Scientist: One lysine on this target meets two loops of our nanobody, through a salt bridge and a hydrogen bond. The target is a winged helix-turn-helix domain-containing protein from Betaproteobacteria.

Its sequence is: MNRDAQLAAIMKAIPGNESVAQRARLVTALQKLGPITTLEARRHLDVLMPAARIHELRHGQGMNILTHRLLRETEAGNLHSVGVYALHPGKWRGA

The starting nanobody is: DVQLQASGGGSVQAGGSLRLSCVASQNINSFDPMGWYRQVPGSQRERVALINWVLKIYAGSVEGRFTISRDNAKNSIYLQMNNLKPEDSAVYYCRALIDGLYWGQGTQVTVSS

Here is the predicted structure of the unmutated complex.
């Protein structure tokens, strides 16, 4: 099953707009697929504010999710940074 | 290929309790989302409860009365249904995302006034 199909299956398994549903979709994706971009979270997992959901997972459940940045070129030719979230072992230690 | 076996349905009077069980034919892990849906004749299936790791989602109409739980050693999830109401009467289905999306066969819950 390709990555887009796996993201669609997660969305189908955990529908809904409430923040707990969005967090559950992110957790599933991070565990089953590895690192997830902010674009994938918005487009495929219907997570409108990924940073807010990641903040909640870090502080509410202690998930050790690290954020990386990638540079992407937009259609207008500007460089745009895109967040990439990755789940790591252990507990979140940030403030 | 995974099979989900739901059980624990039955008839109770309003205010009563039932516990549903769903057993998967393969090992499950905490990050496999699993849940309970219900359907009354003529309606679409609605999500009642879902568990993924420690995150739990409940339909508003059952929150405070139903509790979903997971026991990975038994490849199972459960739905403890307390203070049952006639509007909880439905066929209840287990659903899981493991290596694909799977449905269990239904178990009937009937709550009489």

Colleague: Every structure and binding effect we discuss is computed, not measured. Numbering runs sequentially along each chain, with no antibody scheme. Each step makes a substitution in the baseline, the best binder so far.

Scientist: In CDR1, D32 makes that salt bridge to target K32. Would D32F bind more weakly than the baseline, or more strongly?

Colleague: Far more weakly, by prediction, and no reliable binding arrangement emerges. Phenylalanine cannot pair with the lysine's charge, which probably explains the loss.

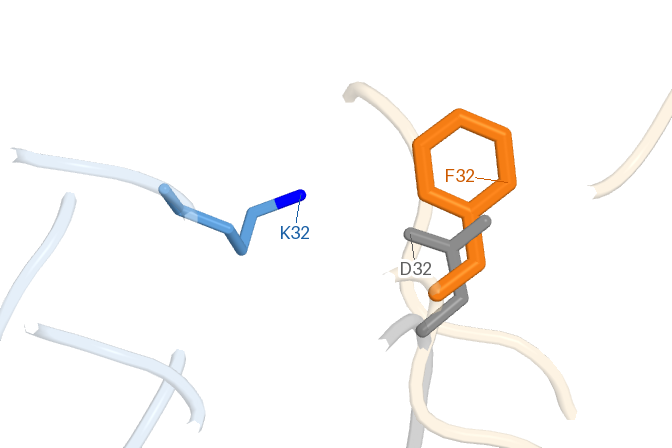
D32F beside target K32, with the old side chain gray, the new one orange and the target blue. Each close-up shows one of several predicted models, with close polar atoms joined by dashes; the discussion ignores those that don't recur across predictions.

Scientist: In CDR2, N52 hydrogen-bonds to the target's T28 and A24 backbone. Does N52R impair binding?

Colleague: Yes, predicted binding is severely impaired. The nanobody's placement becomes uncertain, perhaps because arginine is too long to fit against this helix.

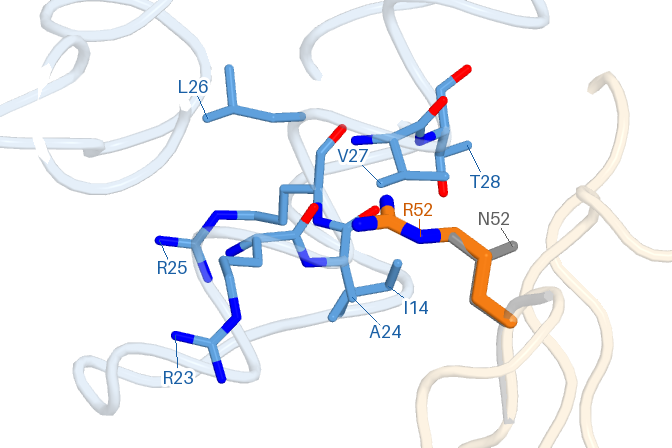
N52R overlaid on the earlier design's pose, near target I14, A24, V27 and T28.

Scientist: V54, also in CDR2, only grazes target Q61. Is V54R predicted to strengthen or weaken binding?

Colleague: Predicted to strengthen it, so V54R joins the baseline. Arginine also just grazes Q61, leaving the gain unexplained by contacts.

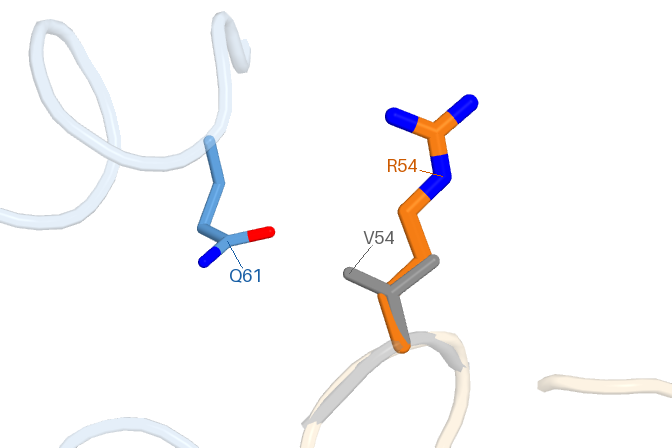
V54R beside target Q61.

Scientist: I57 in CDR2 rests against target V20 and A21. Does I57R weaken binding?

Colleague: Yes, sharply in the model, which finds no convincing complex. A long, charged side chain presumably suits this small nonpolar patch poorly.

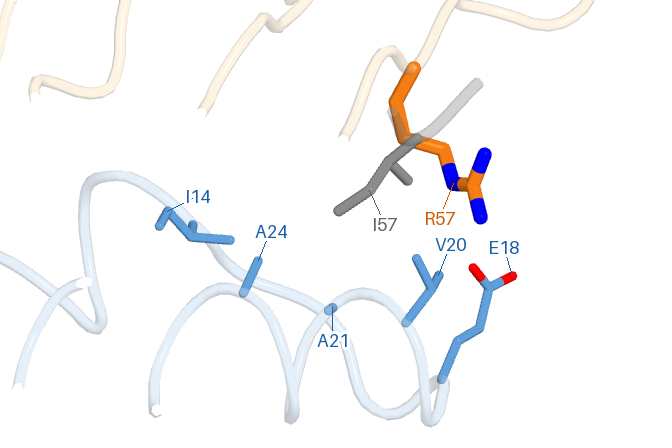
I57R with target E18, V20 and A21.

Scientist: CDR2's W53 lies against target V27, Q61 and M63. Does binding get worse or better with W53T?

Colleague: Worse, the prediction says. Threonine hydrogen-bonds to target Q31, while binder F31 trades target V27 for K32. That bond apparently cannot replace the broad surface of tryptophan's rings.

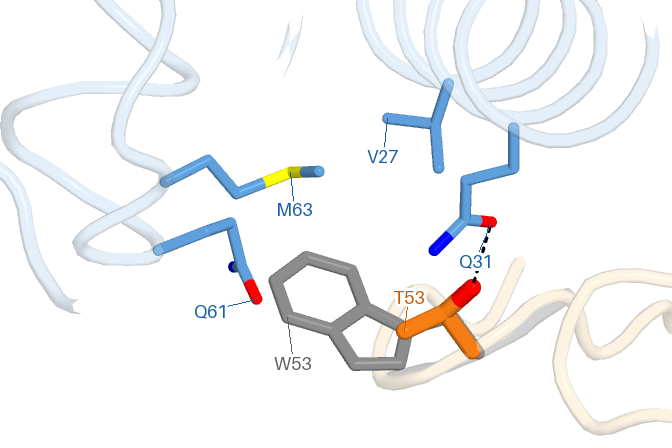
W53T with target V27, Q31, Q61 and M63.

Scientist: In CDR3, L97 nestles against target A9, I10 and A13. Would L97E make a weaker binder or a stronger one?

Colleague: A much weaker one is expected, with no dependable bound position. Burying a carboxylate among those nonpolar side chains is probably costly.

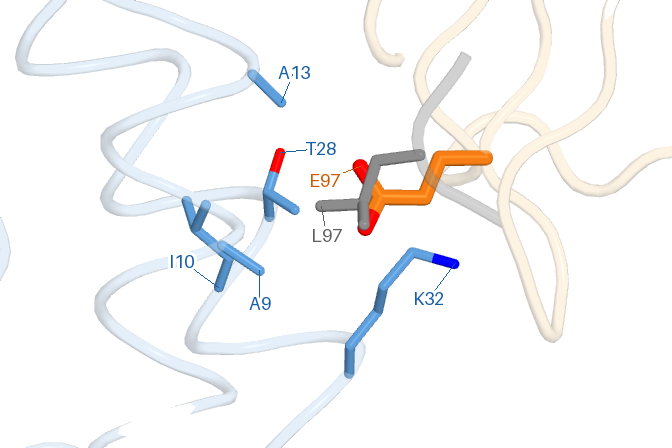
L97E with target A9, I10, A13 and K32.

Scientist: L50 in CDR2 contacts target I14. Does L50I impair binding?

Colleague: No, it greatly improves predicted binding and enters the baseline. Isoleucine still contacts I14, so no new partner explains the gain. Branching nearer the backbone may give a snugger fit.

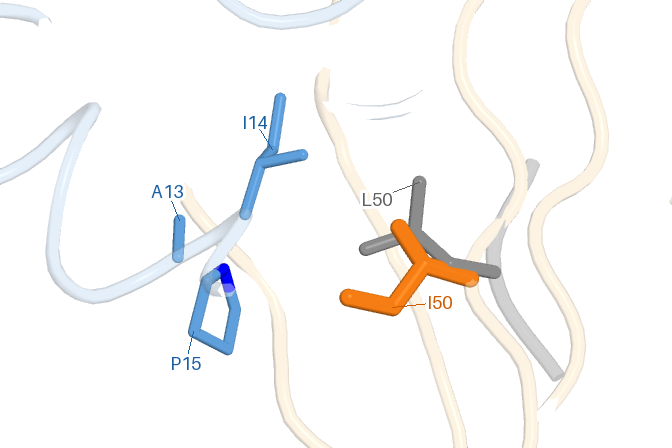
L50I with target A13, I14 and P15.

Scientist: In this baseline, binder R54 now hydrogen-bonds to the backbone of target Q61. Is R54Q predicted to strengthen or weaken binding?

Colleague: Neither; predicted binding stays about the same, and R54 stays. Glutamine only brushes Q61, suggesting that neither the hydrogen bond nor the positive charge is essential.

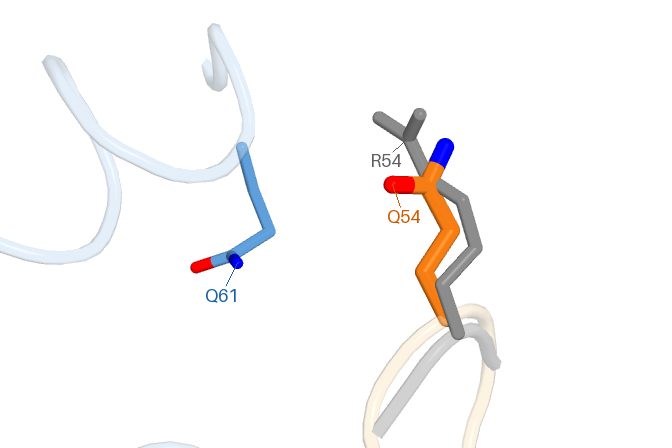
R54Q beside target Q61.

Scientist: CDR3's L101 leans on target K12 and A13. Does L101V weaken binding?

Colleague: Yes, the computed loss is large. Valine holds no consistent contact with the target. It is still hydrophobic, but seems too short to reach the helix.

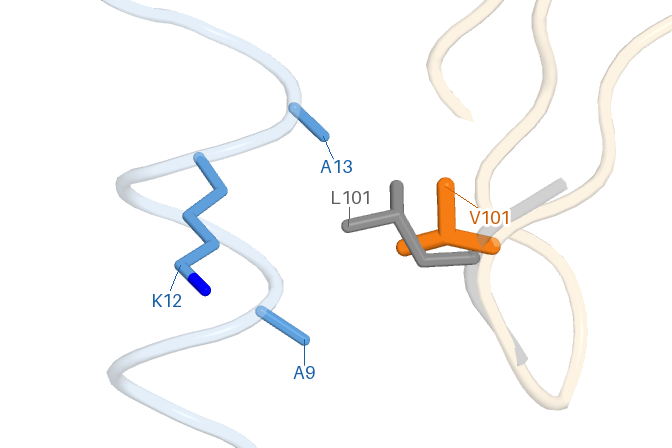
L101V with target A9, K12 and A13.

Scientist: This step returns to binder N52, with its hydrogen bonds to target A24 and T28. Can you tell me whether binding gets worse or better with N52A?

Colleague: Better, as modelled, and N52A is carried forward. Alanine gives up both bonds and only skims target I14, A24 and T28. A buried amide must shed its water, and asparagine's bonds may not repay that cost. A smaller residue may also let its neighbors settle more comfortably.

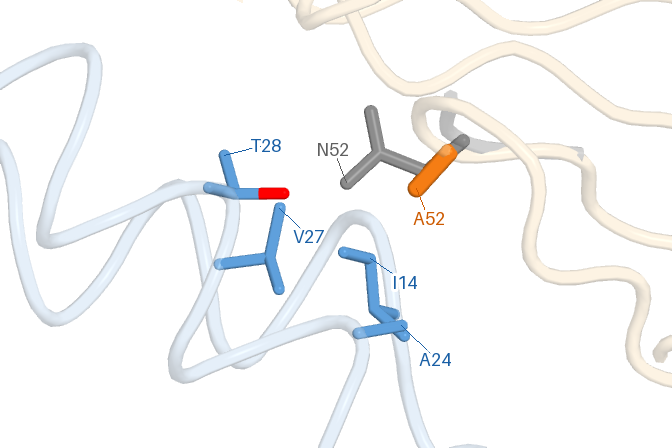
N52A with target I14, A24, V27 and T28.

Scientist: Binder I57 still covers target V20 and A21. Would I57A bind more weakly than the baseline, or more strongly?

Colleague: Probably neither; the predictions are roughly equal, so I57 remains. Alanine lightly touches target E18 and V20, and the binder's framework Y37 replaces its I50 against target P15. Given the arginine result, this position seems to tolerate lost packing better than added length and charge.

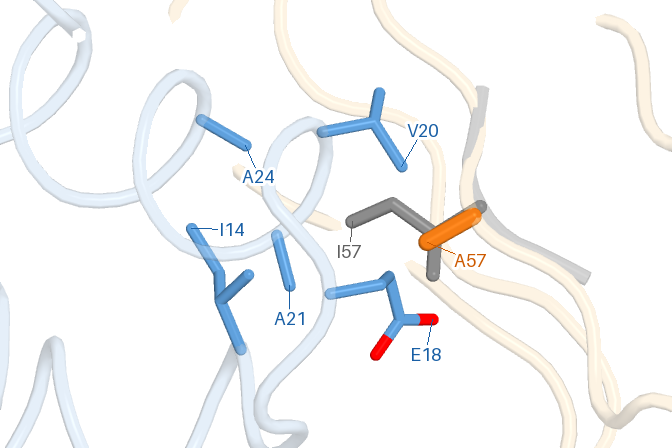
I57A with target E18, V20 and A21.

Scientist: Back at binder L101, against target K12 and A13, does L101G impair binding?

Colleague: Yes, modelled binding is badly impaired. Glycine makes no lasting contact, binder I50 loses target I14 and P15, and binder R54 loses its bond to target Q61. Leucine's reach may help seat the whole interface.

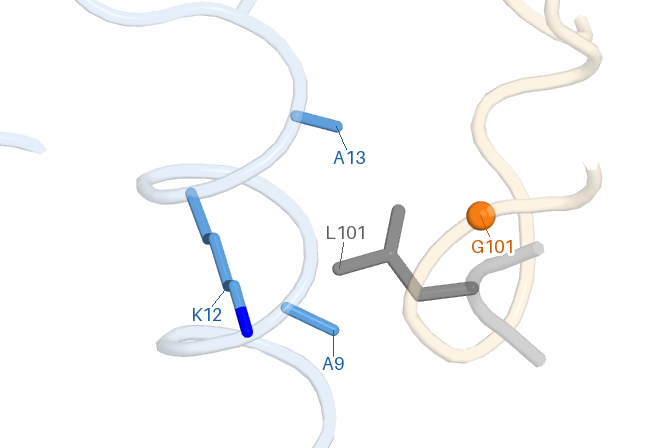
L101G with target A9, K12 and A13.

Scientist: L55 in CDR2 sits against target R23, A24 and Q61. Is L55F predicted to strengthen or weaken binding?

Colleague: Neither; predicted binding hardly moves, and the baseline keeps leucine. The ring adds target V20 and L57 to those contacts, but binder I50 leaves target P15 and binder R54 loses its hydrogen bond. The gains and losses may cancel.

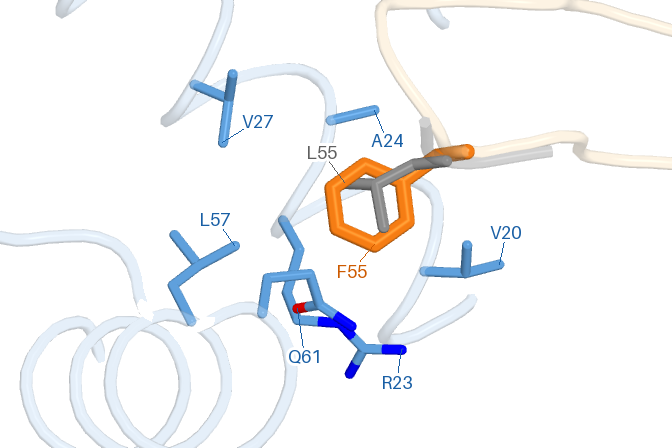
L55F with target V20, R23, A24, L57 and Q61.

Scientist: CDR1's P33 fits against target I14 and T28. Does P33S weaken binding?

Colleague: Yes, by a wide predicted margin. Serine keeps I14 but loses T28. Binder F31 also comes away from target V27 and Q31, and binder I50 from target P15. Proline's rigid ring probably shapes the loop as well as supplying nonpolar surface.

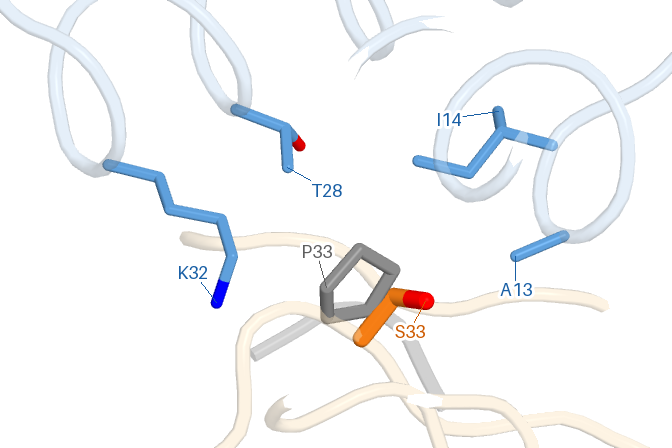
P33S with target A13, I14, T28 and K32.

Scientist: Binder L97 now touches target K32 as well as A9, I10 and A13. Does binding get worse or better with L97F?

Colleague: Most likely neither, going by the computation, so leucine stays. Phenylalanine keeps all those contacts except A13. The patch appears to accept another large hydrophobic shape.

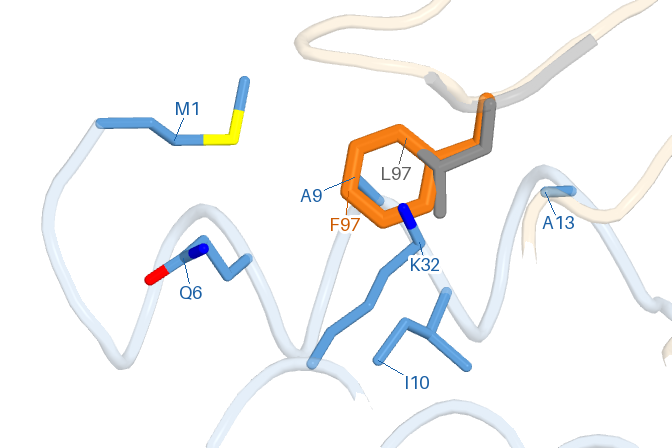
L97F with target A9, I10, A13 and K32.

Scientist: Next door in CDR3, I98 hydrogen-bonds through its backbone to target K32. Would I98V bind more weakly or more strongly?

Colleague: The two are predicted to be roughly equal, and the baseline is unchanged. Valine keeps the bond, and binder L101 picks up target A9. Trimming the side chain plausibly matters little when the backbone makes the contact.

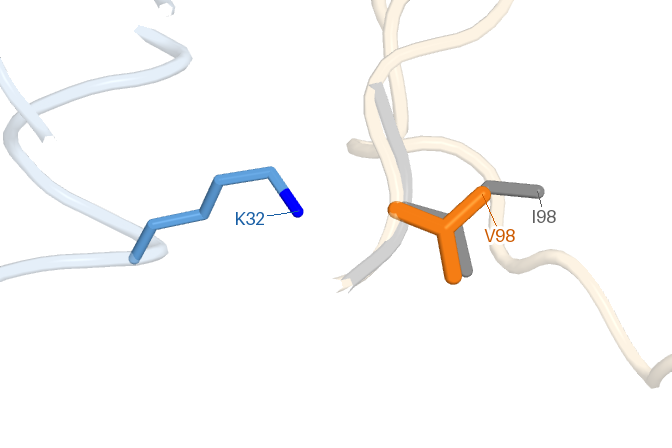
I98V beside target K32.

Scientist: Take binder L97 again, on target A9, I10, A13 and K32. Does L97A impair binding?

Colleague: Yes, computed binding is impaired. Alanine retains only A13. Binder P33 and R95 gain contacts with that same residue, but binder I50 loses target I14 and P15. A methyl group seems too small to cover the patch.

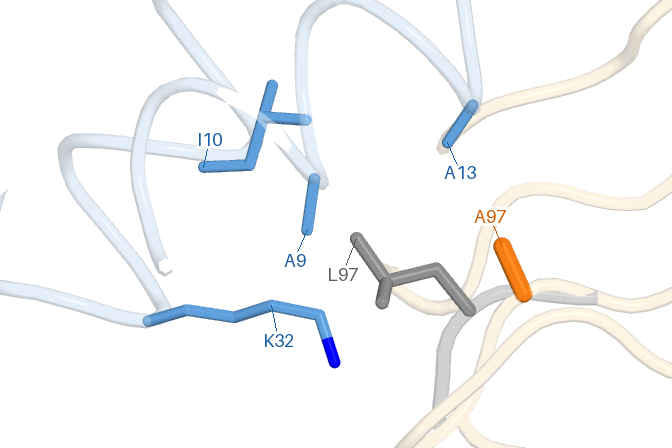
L97A with target A9, I10, A13 and K32.

Scientist: F31 in CDR1 lies across target V27 and Q31. Is F31T predicted to strengthen or weaken binding?

Colleague: Neither; predicted binding is much the same, and F31 is retained. Threonine keeps Q31 and loses V27, so the aromatic ring looks dispensable.

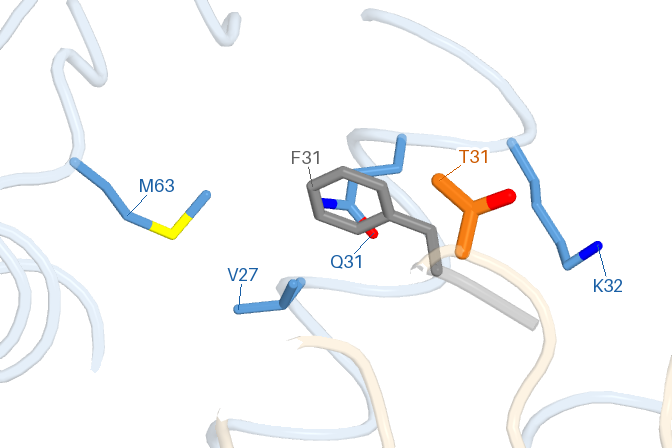
F31T with target V27, Q31, K32 and M63.

Scientist: Binder A52 makes only glancing contact with target I14, A24 and T28. Does A52F weaken binding?

Colleague: Yes, predicted binding drops steeply. The ring presses against target A24, V27 and T28, and binder Y37 gains contacts with target A13 and P15. However, binder W53 loses target V27, and binder L55 loses target Q61. Bulk here probably displaces the neighboring CDR2 residues, which would also fit the arginine and alanine results.

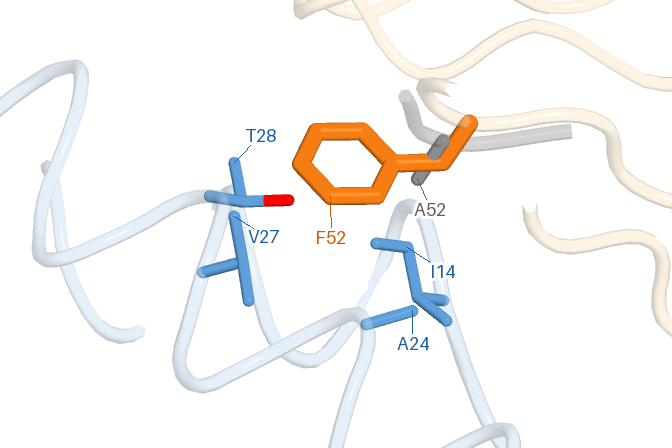
A52F with target I14, A24, V27 and T28.

Scientist: Which design comes out best overall?

Colleague: The one carrying V54R, L50I and N52A. It is predicted to bind far better than the starting nanobody, and its interface is modelled with confidence.

Its sequence is: DVQLQASGGGSVQAGGSLRLSCVASQNINSFDPMGWYRQVPGSQRERVAIIAWRLKIYAGSVEGRFTISRDNAKNSIYLQMNNLKPEDSAVYYCRALIDGLYWGQGTQVTVSS

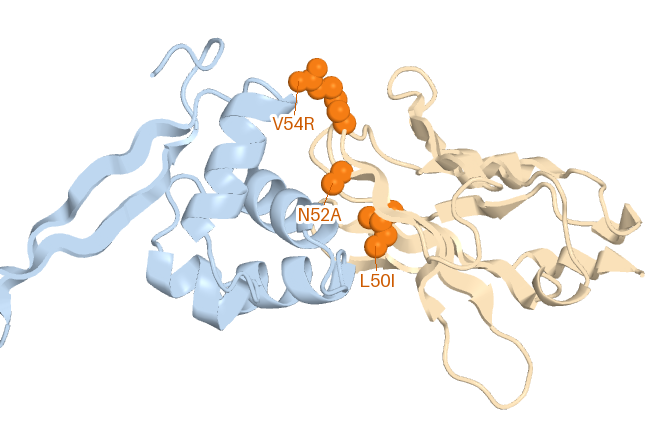
The whole final complex, with the target pale blue, the binder pale orange and the side chains from L50I, N52A and V54R as orange spheres.

Scientist: So what does this target want from a binder?

Colleague: The predictions favor hydrophobic side chains sized to its helices. In CDR3, that means leucine or phenylalanine at 97 against target A9 and I10, and leucine at 101 to reach target K12 and A13. In CDR2, they favor isoleucine at 50 on target I14 and P15, a small alanine at 52, and tryptophan at 53 across target V27, Q61 and M63. At 54, arginine beats valine, and glutamine does about as well as arginine. CDR1 does best keeping proline at 33 and aspartate at 32, the partner of target K32.

Binder positions 31, 55, 57 and 98 each allow some change. The binder's R47 and R95 also make polar contacts, but their contribution is untested. The predictions argue against bulk at 52, arginine at 57, glutamate at 97, shrinking 53, 97 or 101, and giving up CDR1's salt bridge or proline.